The target is a helix-hairpin-helix domain-containing protein from Psychrobacillus, though the sequence used here may be just one domain of it. The site is formed by short helices and the glycine-rich loops that lead into them, and the binder is a 94-residue miniprotein. Every structure and every change in binding described here is computed by a model that judges predicted interfaces; none is measured.

Target sequence: MEYEEDLVVFVEVKGAVTKPGVYELSEGDRVLNAIEMAGGYLVSSNSKHINHAERVKDEMVIYVPEEGEVVEETPLDSNSTQSSLVNINSADATALTTLPGIGAAKAEAIITHREQSGAFKEKQDLMKVSGIGQKTFEKLEPLISVK

Starting binder: SNYSAAENEAKLYGIDDEVVAMKLKVDRAGADSMVLPSGITITKAELEELIKIVQDLINDPNASPESVKEAVKAEGDPAIEDAANLAIDAVLNQ

Backbone model:
């Protein structure tokens, strides 16, 4: 004889998780529980902005972005603190100079490289630009995107 | 320097940007070298070496613009030393 007063809620987990899908949880469960049911985060996931302690609600959508994903194209990221990634293939010099370690000359070098050698296919291709080594790239990687 | 670590890092990035600008000028001219205001000729290879020196110092939390002077002096290449001093002066005298 056990008492069950929990309401069933359905939560959709999308993005960089092992098993994206719709999961049945109880009203008292938390976002962490939904992520666990989805098999956890992929290695490529960026979970920094996910509030694991938040209680789930019926019809809730939990979106797990990938590392380096363009966030601005998700209009419902209102609880995300901000973080528009800089697209190194489309950003102008002004946008590029907002990046740490990127002054006017490096921004111009980035633009020149993509105009002469074609769009960057991977973030790591940024290191082909003079003045951008491994350690500088590591600072840039979480702040940039490629399309 | 008597500045914070963050200020030194910013100055080092400024120095790096000045040296990259020199290399861009050489690259755009389709040349292998340029003549510095002193009259000394610096090669593209020497500019790349200077860029590497500055990048290594950027990764050092204790480095300052003076660290660049020390590193290029130890290198023993007058063209590199001259170009480094130009870049340092441009950043510090703004």
């Amino acid at each position: 004889m056990e008492y069950e007063e929990d309401l069933v809620v359905f939560v959709e987990v999308k993005g960089a998780v092992t098993k994206p899908g719709v999961y049945e949880l109880s009203e008292g469960d938390r976002v962490l529980n939904a992520i666990e049911m989805a098999g956890g985060y992929l290695v490529s996931s960026n979970s920094k902005h996910i509030n694991h302690a938040e209680r789930v609600k019926d019809e809730m959508v939990i979106y797990v972005p990938e590392e380096g994903e363009v966030v601005e194209e998700t209009p419902l990221d209102s609880n995300s603190t901000q973080s528009s990634l800089v697209n190194i293939n489309s950003a102008d010099a002004t946008a590029l100079t907002t990046l740490p370690g990127i002054g006017a000359a490096k921004a111009e070098a980035i633009i020149t490289h993509r105009e002469q050698s074609g769009a960057f296919k991977e973030k790591q291709d940024l290191m082909k630009v003079s003045g951008i080594g491994q350690k500088t790239f590591e600072k840039l990687e979480p702040l940039i995107s490629v399309k | 320097s008597n500045y914070s670590a963050a200020e030194n890092e910013a100055k080092l990035y400024g120095i790096d940007d000045e040296v990259v600008a020199m290399k861009l000028k050489v690259d755009r001219a389709g040349a292998d070298s340029m003549v510095l205001p002193s009259g000394i000729t610096i090669t593209k290879a020497e500019l790349e070496e200077l860029i590497k020196i500055v990048q290594d110092l950027i990764n050092d939390p204790n480095a300052s613009p003076e660290s660049v002077k020390e590193a290029v002096k130890a290198e023993g290449d007058p063209a590199i030393e001259d170009a480094a001093n130009l870049a340092i002066d441009a950043v510090l005298n703004q």

On the target, a loop holding Gly101 and Gly103 runs into the helix carrying Ala105, Lys106 and Glu108. Another loop, from Ser130 to Gly133, leads to the helix carrying Lys135, Thr136 and Lys139. The binder meets this surface mainly with its first helix, helped by its second. Mutations always refer to the binder, and each design is made from, and compared with, the best one so far, called the parent.

The first design pairs K23E with Q55N, and the predicted effect on binding is favorable. On the binder's first helix, Lys23 only grazes the target's Ser130, whereas Glu23 hydrogen-bonds to it. On the second helix, the shorter Asn55 still rests against the target's Gly131 but loses the hydrogen bond Gln55 makes to that backbone. Swapping a positive charge for a negative one plausibly suits a lysine-bearing site, though the credit can't be split between the mutations. Both are carried forward.

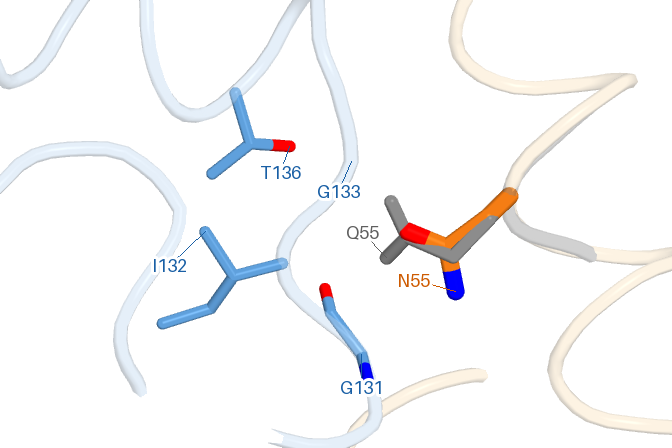
Q55N beside the target's Gly131, Ile132, Gly133 and Thr136, with the old side chain in gray, the new one in orange and target residues in blue. Dashes in these pictures mark polar contacts in a single prediction; the description keeps to bonds found in a majority of the models.

With D77T, predicted binding stays put. Position 77 lies in a binder loop, and neither aspartate nor threonine makes lasting contact with the target from there. The parent stands.

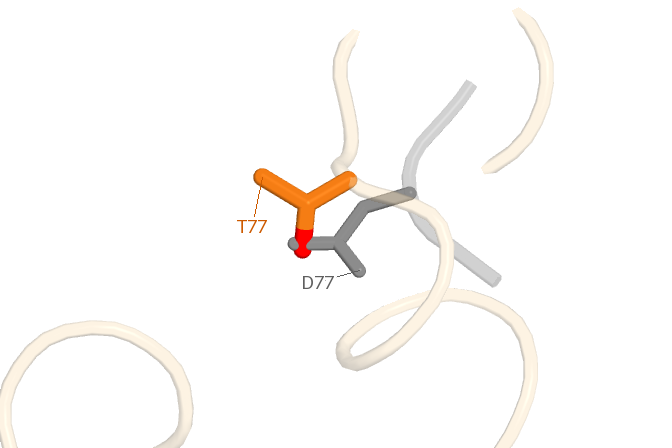
D77T, with no target residue near enough to draw.

Under E9R and A10G, modelled affinity drops sharply, and the model can no longer place the binder with confidence. The parent's Glu9, on the first helix, forms salt bridges with the target's Lys135 and Lys139, so arginine would bring positive charge up against positive charge. The binder's Ala10 only brushes the target's Ala53, but glycine tends to loosen a helix. Either mutation could contribute, and neither is kept.

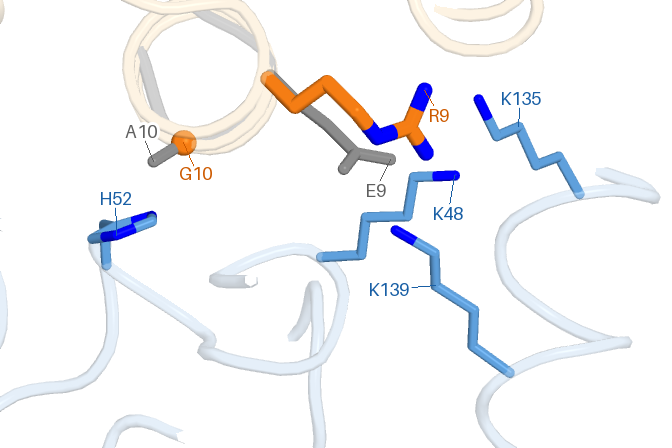
E9R and A10G laid onto the parent's pose, with the target's Lys48, His52, Lys135 and Lys139.

Versus the parent, the design with A10L and I58W is predicted to be a much weaker binder, with no reliable placement on the target. Ile58, on the binder's second helix, packs against the target's Lys135 and shares a backbone hydrogen bond with it. Tryptophan may be too bulky there, or leucine may crowd the space around position 10. Both are dropped.

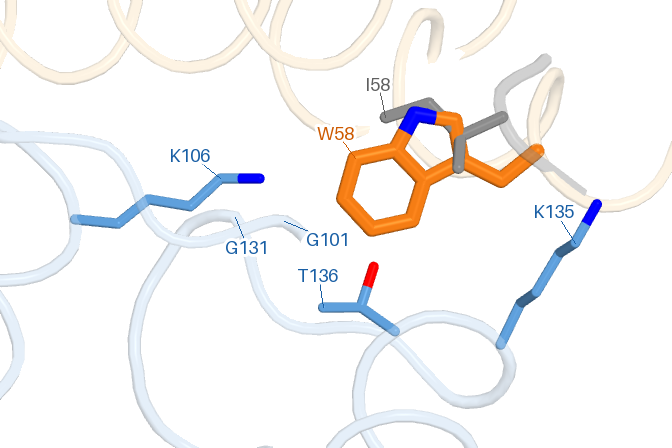
I58W laid onto the parent's pose, with the target's Gly101, Lys106, Gly131, Lys135 and Thr136.

Next comes D16P, and the computed verdict is strongly unfavorable. The parent's Asp16 lies against the target's Lys106 and forms a salt bridge with it, while the proline design finds no dependable pose. Proline lacks the backbone NH that a helix needs, so beyond removing a polar contact it probably distorts the binder's main contact helix. Asp16 stays.

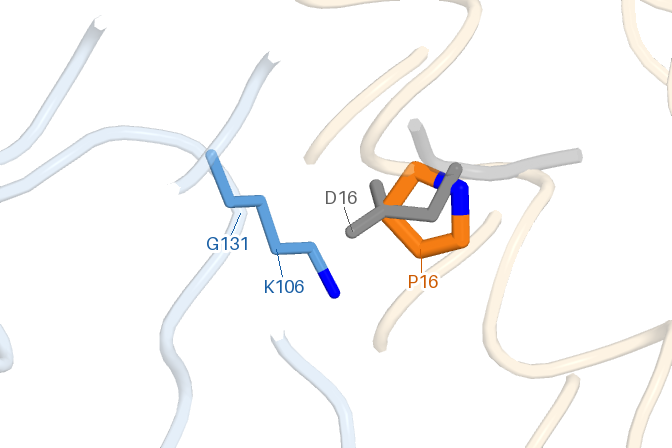
D16P laid onto the parent's pose, near the target's Lys106 and Gly131.

When Y13H is combined with E23K, predicted binding falls a long way, and the binder's position becomes uncertain. Tyr13, on the first helix, packs against the target's Gly101 and Thr136 and hydrogen-bonds to the threonine, contacts that histidine may not reproduce. Restoring Lys23 also removes the glutamate that bonds to the target's Ser130. The starting binder docks with Lys23, which casts some suspicion on histidine, but this design doesn't isolate it. The parent is unchanged.

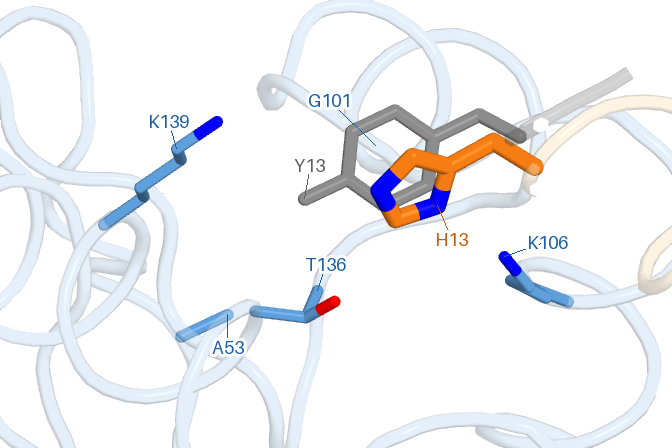
Y13H among the target's Ala53, Gly101, Lys106, Thr136 and Lys139.

Under A21D, expected affinity goes down steeply, and no convincing complex emerges. The binder's Ala21 has only a glancing contact with the target's Ala105, so lost contacts explain little. Perhaps a charged group is costly beside that nonpolar residue, or aspartate unsettles the binder's first helix. Ala21 is retained.

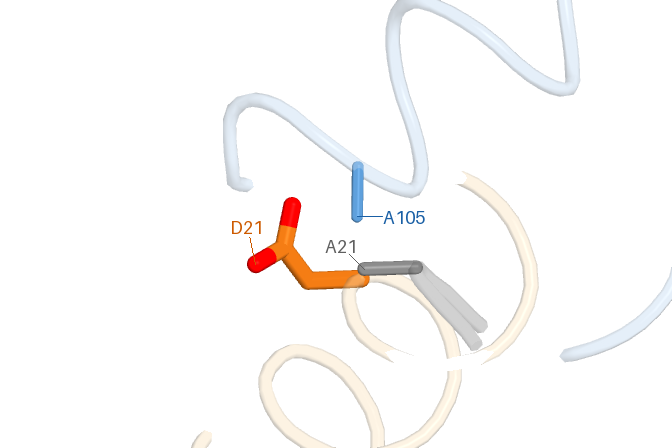
A21D next to the target's Ala105.

Versus the parent, Y13A is probably a far weaker binder, and the model cannot settle on how it docks. A methyl group can neither fill the space tyrosine occupies against the target's Gly101 and Thr136 nor supply a side-chain hydrogen bond. As a lone mutation, it suggests that position 13 needs to reach the target. It is discarded.

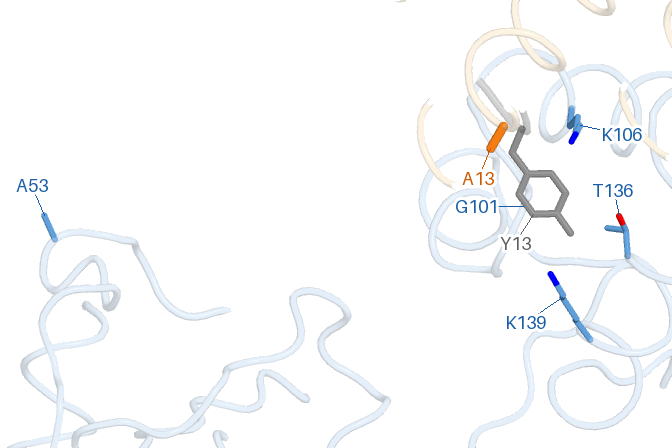
Y13A with the target's Ala53, Gly101, Lys106, Thr136 and Lys139.

For D16T together with V26I, the predicted effect is favorable. Thr16 replaces the aspartate's packing and salt bridge with a hydrogen bond to the same target residue, Lys106. Position 26, also on the first helix, makes no sustained target contact as valine or isoleucine. Elsewhere, the binder's Tyr13 gains a backbone hydrogen bond with Lys106, and its Asn55 eases off the target's Gly131. The contacts don't clearly explain the gain, but a charge at position 16 appears dispensable. This design becomes the parent.

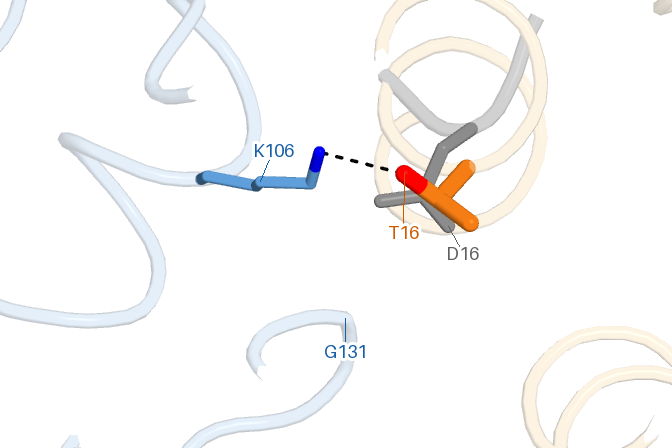
D16T beside the target's Lys106 and Gly131.

With Y13E, predicted binding goes up substantially. Glu13 keeps the tyrosine's packing on the target's Gly101 and Thr136, along with the backbone hydrogen bond with Lys106. It adds salt bridges to Lys106 and Lys139 and a hydrogen bond to Thr136. The position apparently rewards reach and polar bonding without needing a ring: alanine is too short, histidine offers no negative charge, and glutamate can engage lysines from both target helices. Y13E joins the parent.

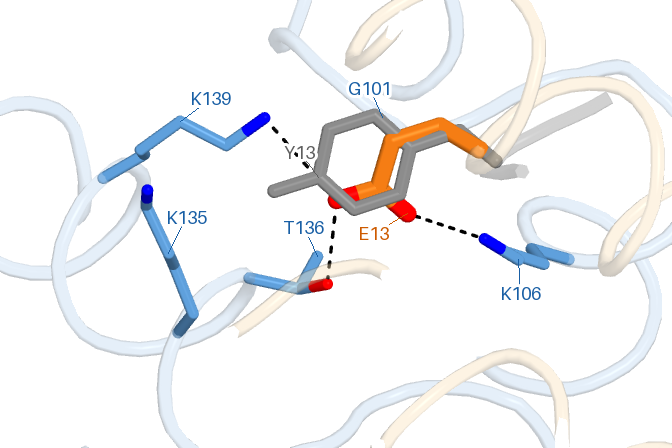
Y13E among the target's Gly101, Lys106, Lys135, Thr136 and Lys139.

Under A21T and N55F, modelled affinity falls sharply. Thr21, like alanine, scarcely meets the target's Ala105. Phe55 packs against the target's Gly131, Ile132 and Gly133, which Asn55 only skims, and the binder's Asp17, Ile51 and Ile58 gain contacts too. But its Glu13 loses the packing on Gly101 and Thr136 and the salt bridge to Lys139. One or both mutations may shift the binder, trading valuable contacts for lesser ones. Neither is carried forward.

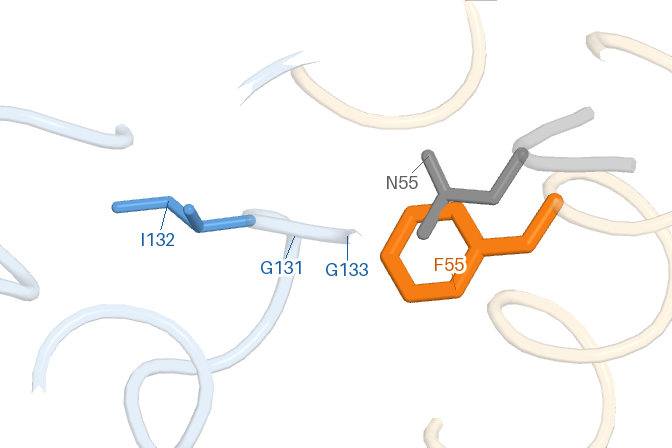
N55F against the target's Gly131, Ile132 and Gly133.

Versus the parent, T16Y is expected to bind much more weakly, and its pose is unresolved. It removes the threonine that hydrogen-bonds to the target's Lys106 and puts a large ring in its place. Since aspartate and threonine both fit at this position, crowding is a likely cause. Thr16 remains.

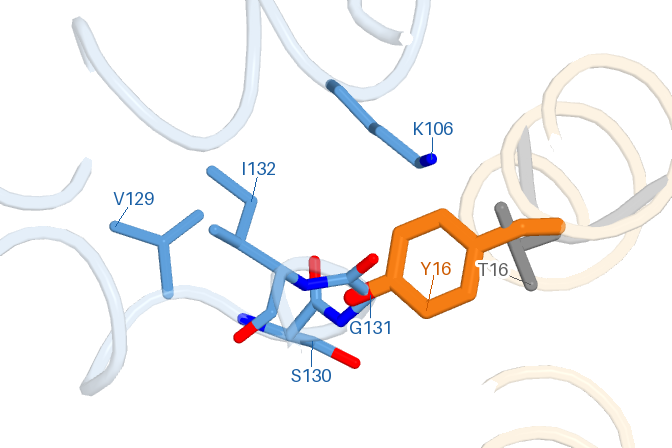
T16Y laid onto the parent's pose, with the target's Lys106 and Val129 through Ile132.

The pairing of I42V and N59D comes out neutral in the prediction. Position 42 sits on a binder strand and has no persistent target contact either way. On the second helix, Asp59 packs against the target's Lys135, which Asn59 only grazes, and the binder's Ile51 picks up contact with the target's Gly131. Asp59 forms no salt bridge, however, which may be why the added charge brings no clear benefit. The parent holds.

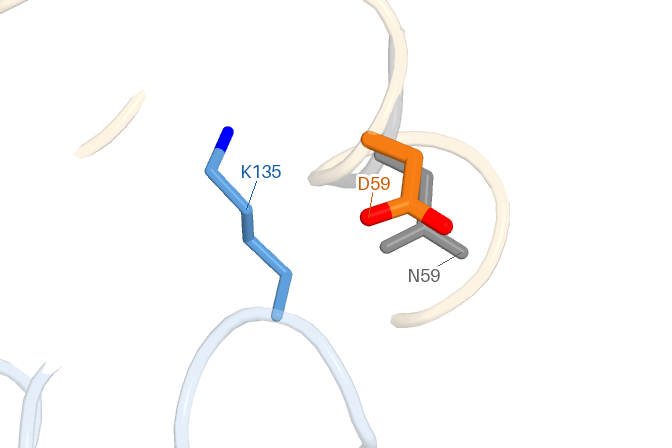
N59D beside the target's Lys135.

With V20I and E23L, computed binding goes down by a wide margin. Ile20 packs against the same target residues as valine: Ala105, Lys106 and Ser130. Leu23 cannot make the glutamate's hydrogen bond to Ser130 and loses steady contact altogether. The binder's Asp17 also stops packing on Lys106, while its Asn55 settles onto the target's Gly131. The missing hydrogen bond is a plausible cause, though extra bulk at position 20 may share the blame. Both mutations are set aside.

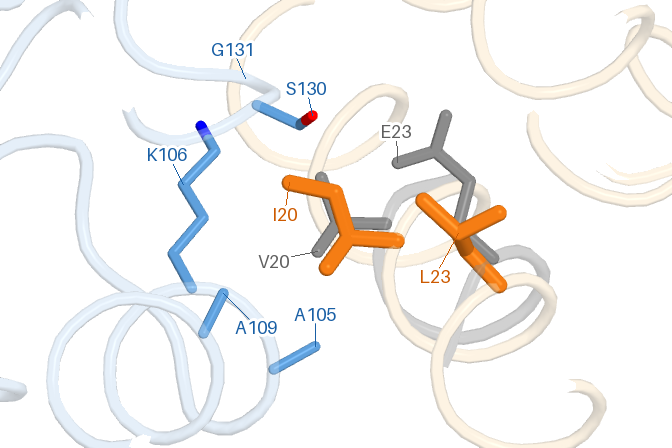
V20I and E23L with the target's Ala105, Lys106, Ala109, Ser130 and Gly131.

Under E70R, predicted affinity holds steady. Position 70 is on the binder's third helix, where neither side chain engages the target, so even a charge reversal seems to matter little. It is not kept.

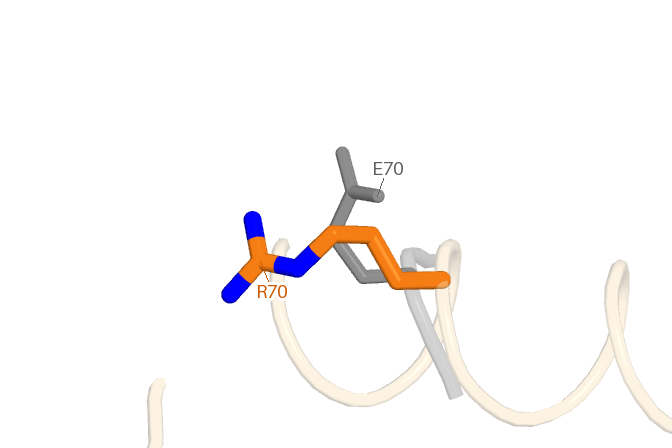
E70R, with no target residue close enough to show.

The best design overall is the one produced by Y13E, which also carries D16T, K23E, V26I and Q55N. It is predicted to bind far better than the starting binder, and the model is confident in its interface.

Final binder: SNYSAAENEAKLEGITDEVVAMELKIDRAGADSMVLPSGITITKAELEELIKIVNDLINDPNASPESVKEAVKAEGDPAIEDAANLAIDAVLNQ

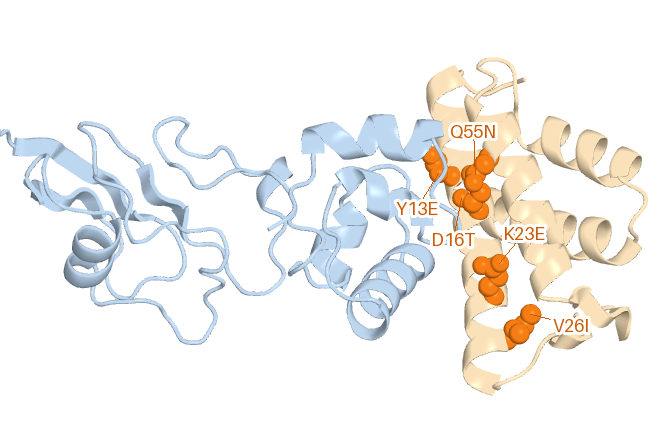
The final complex, with the target in pale blue, the binder in pale orange and the side chains that differ from the start as orange spheres.

The predictions favor a binder whose first helix places acidic side chains where they can reach the target's lysines. Glu9 pairs with the target's Lys135 and Lys139, and Glu13, the clearest single gain, links Lys106, Thr136 and Lys139. Position 16 suits a small polar residue such as threonine, while Asp17 hydrogen-bonds to the target's backbone at Gly103, Ala105 and Lys106. Further along the helix, Val20 and Leu24 provide nonpolar packing on the target's Ala105, Glu23 bonds to Ser130, and Arg28 meets Glu108. From the second helix, Glu48 also bonds to Ser130, and Ile58 rests on Lys135. Asp17, Leu24, Arg28 and Glu48 are never varied, so their value is inferred from contacts alone.

The predictions argue against alanine at binder position 13, proline or tyrosine at 16, and aspartate at 21. Less certainly, because these come from paired mutations, they discourage a positive charge at 9, large aromatics at 55 or 58, and giving up the glutamate at 23. Extra contact appears to be a poor trade when it costs Glu13 its hold on the target.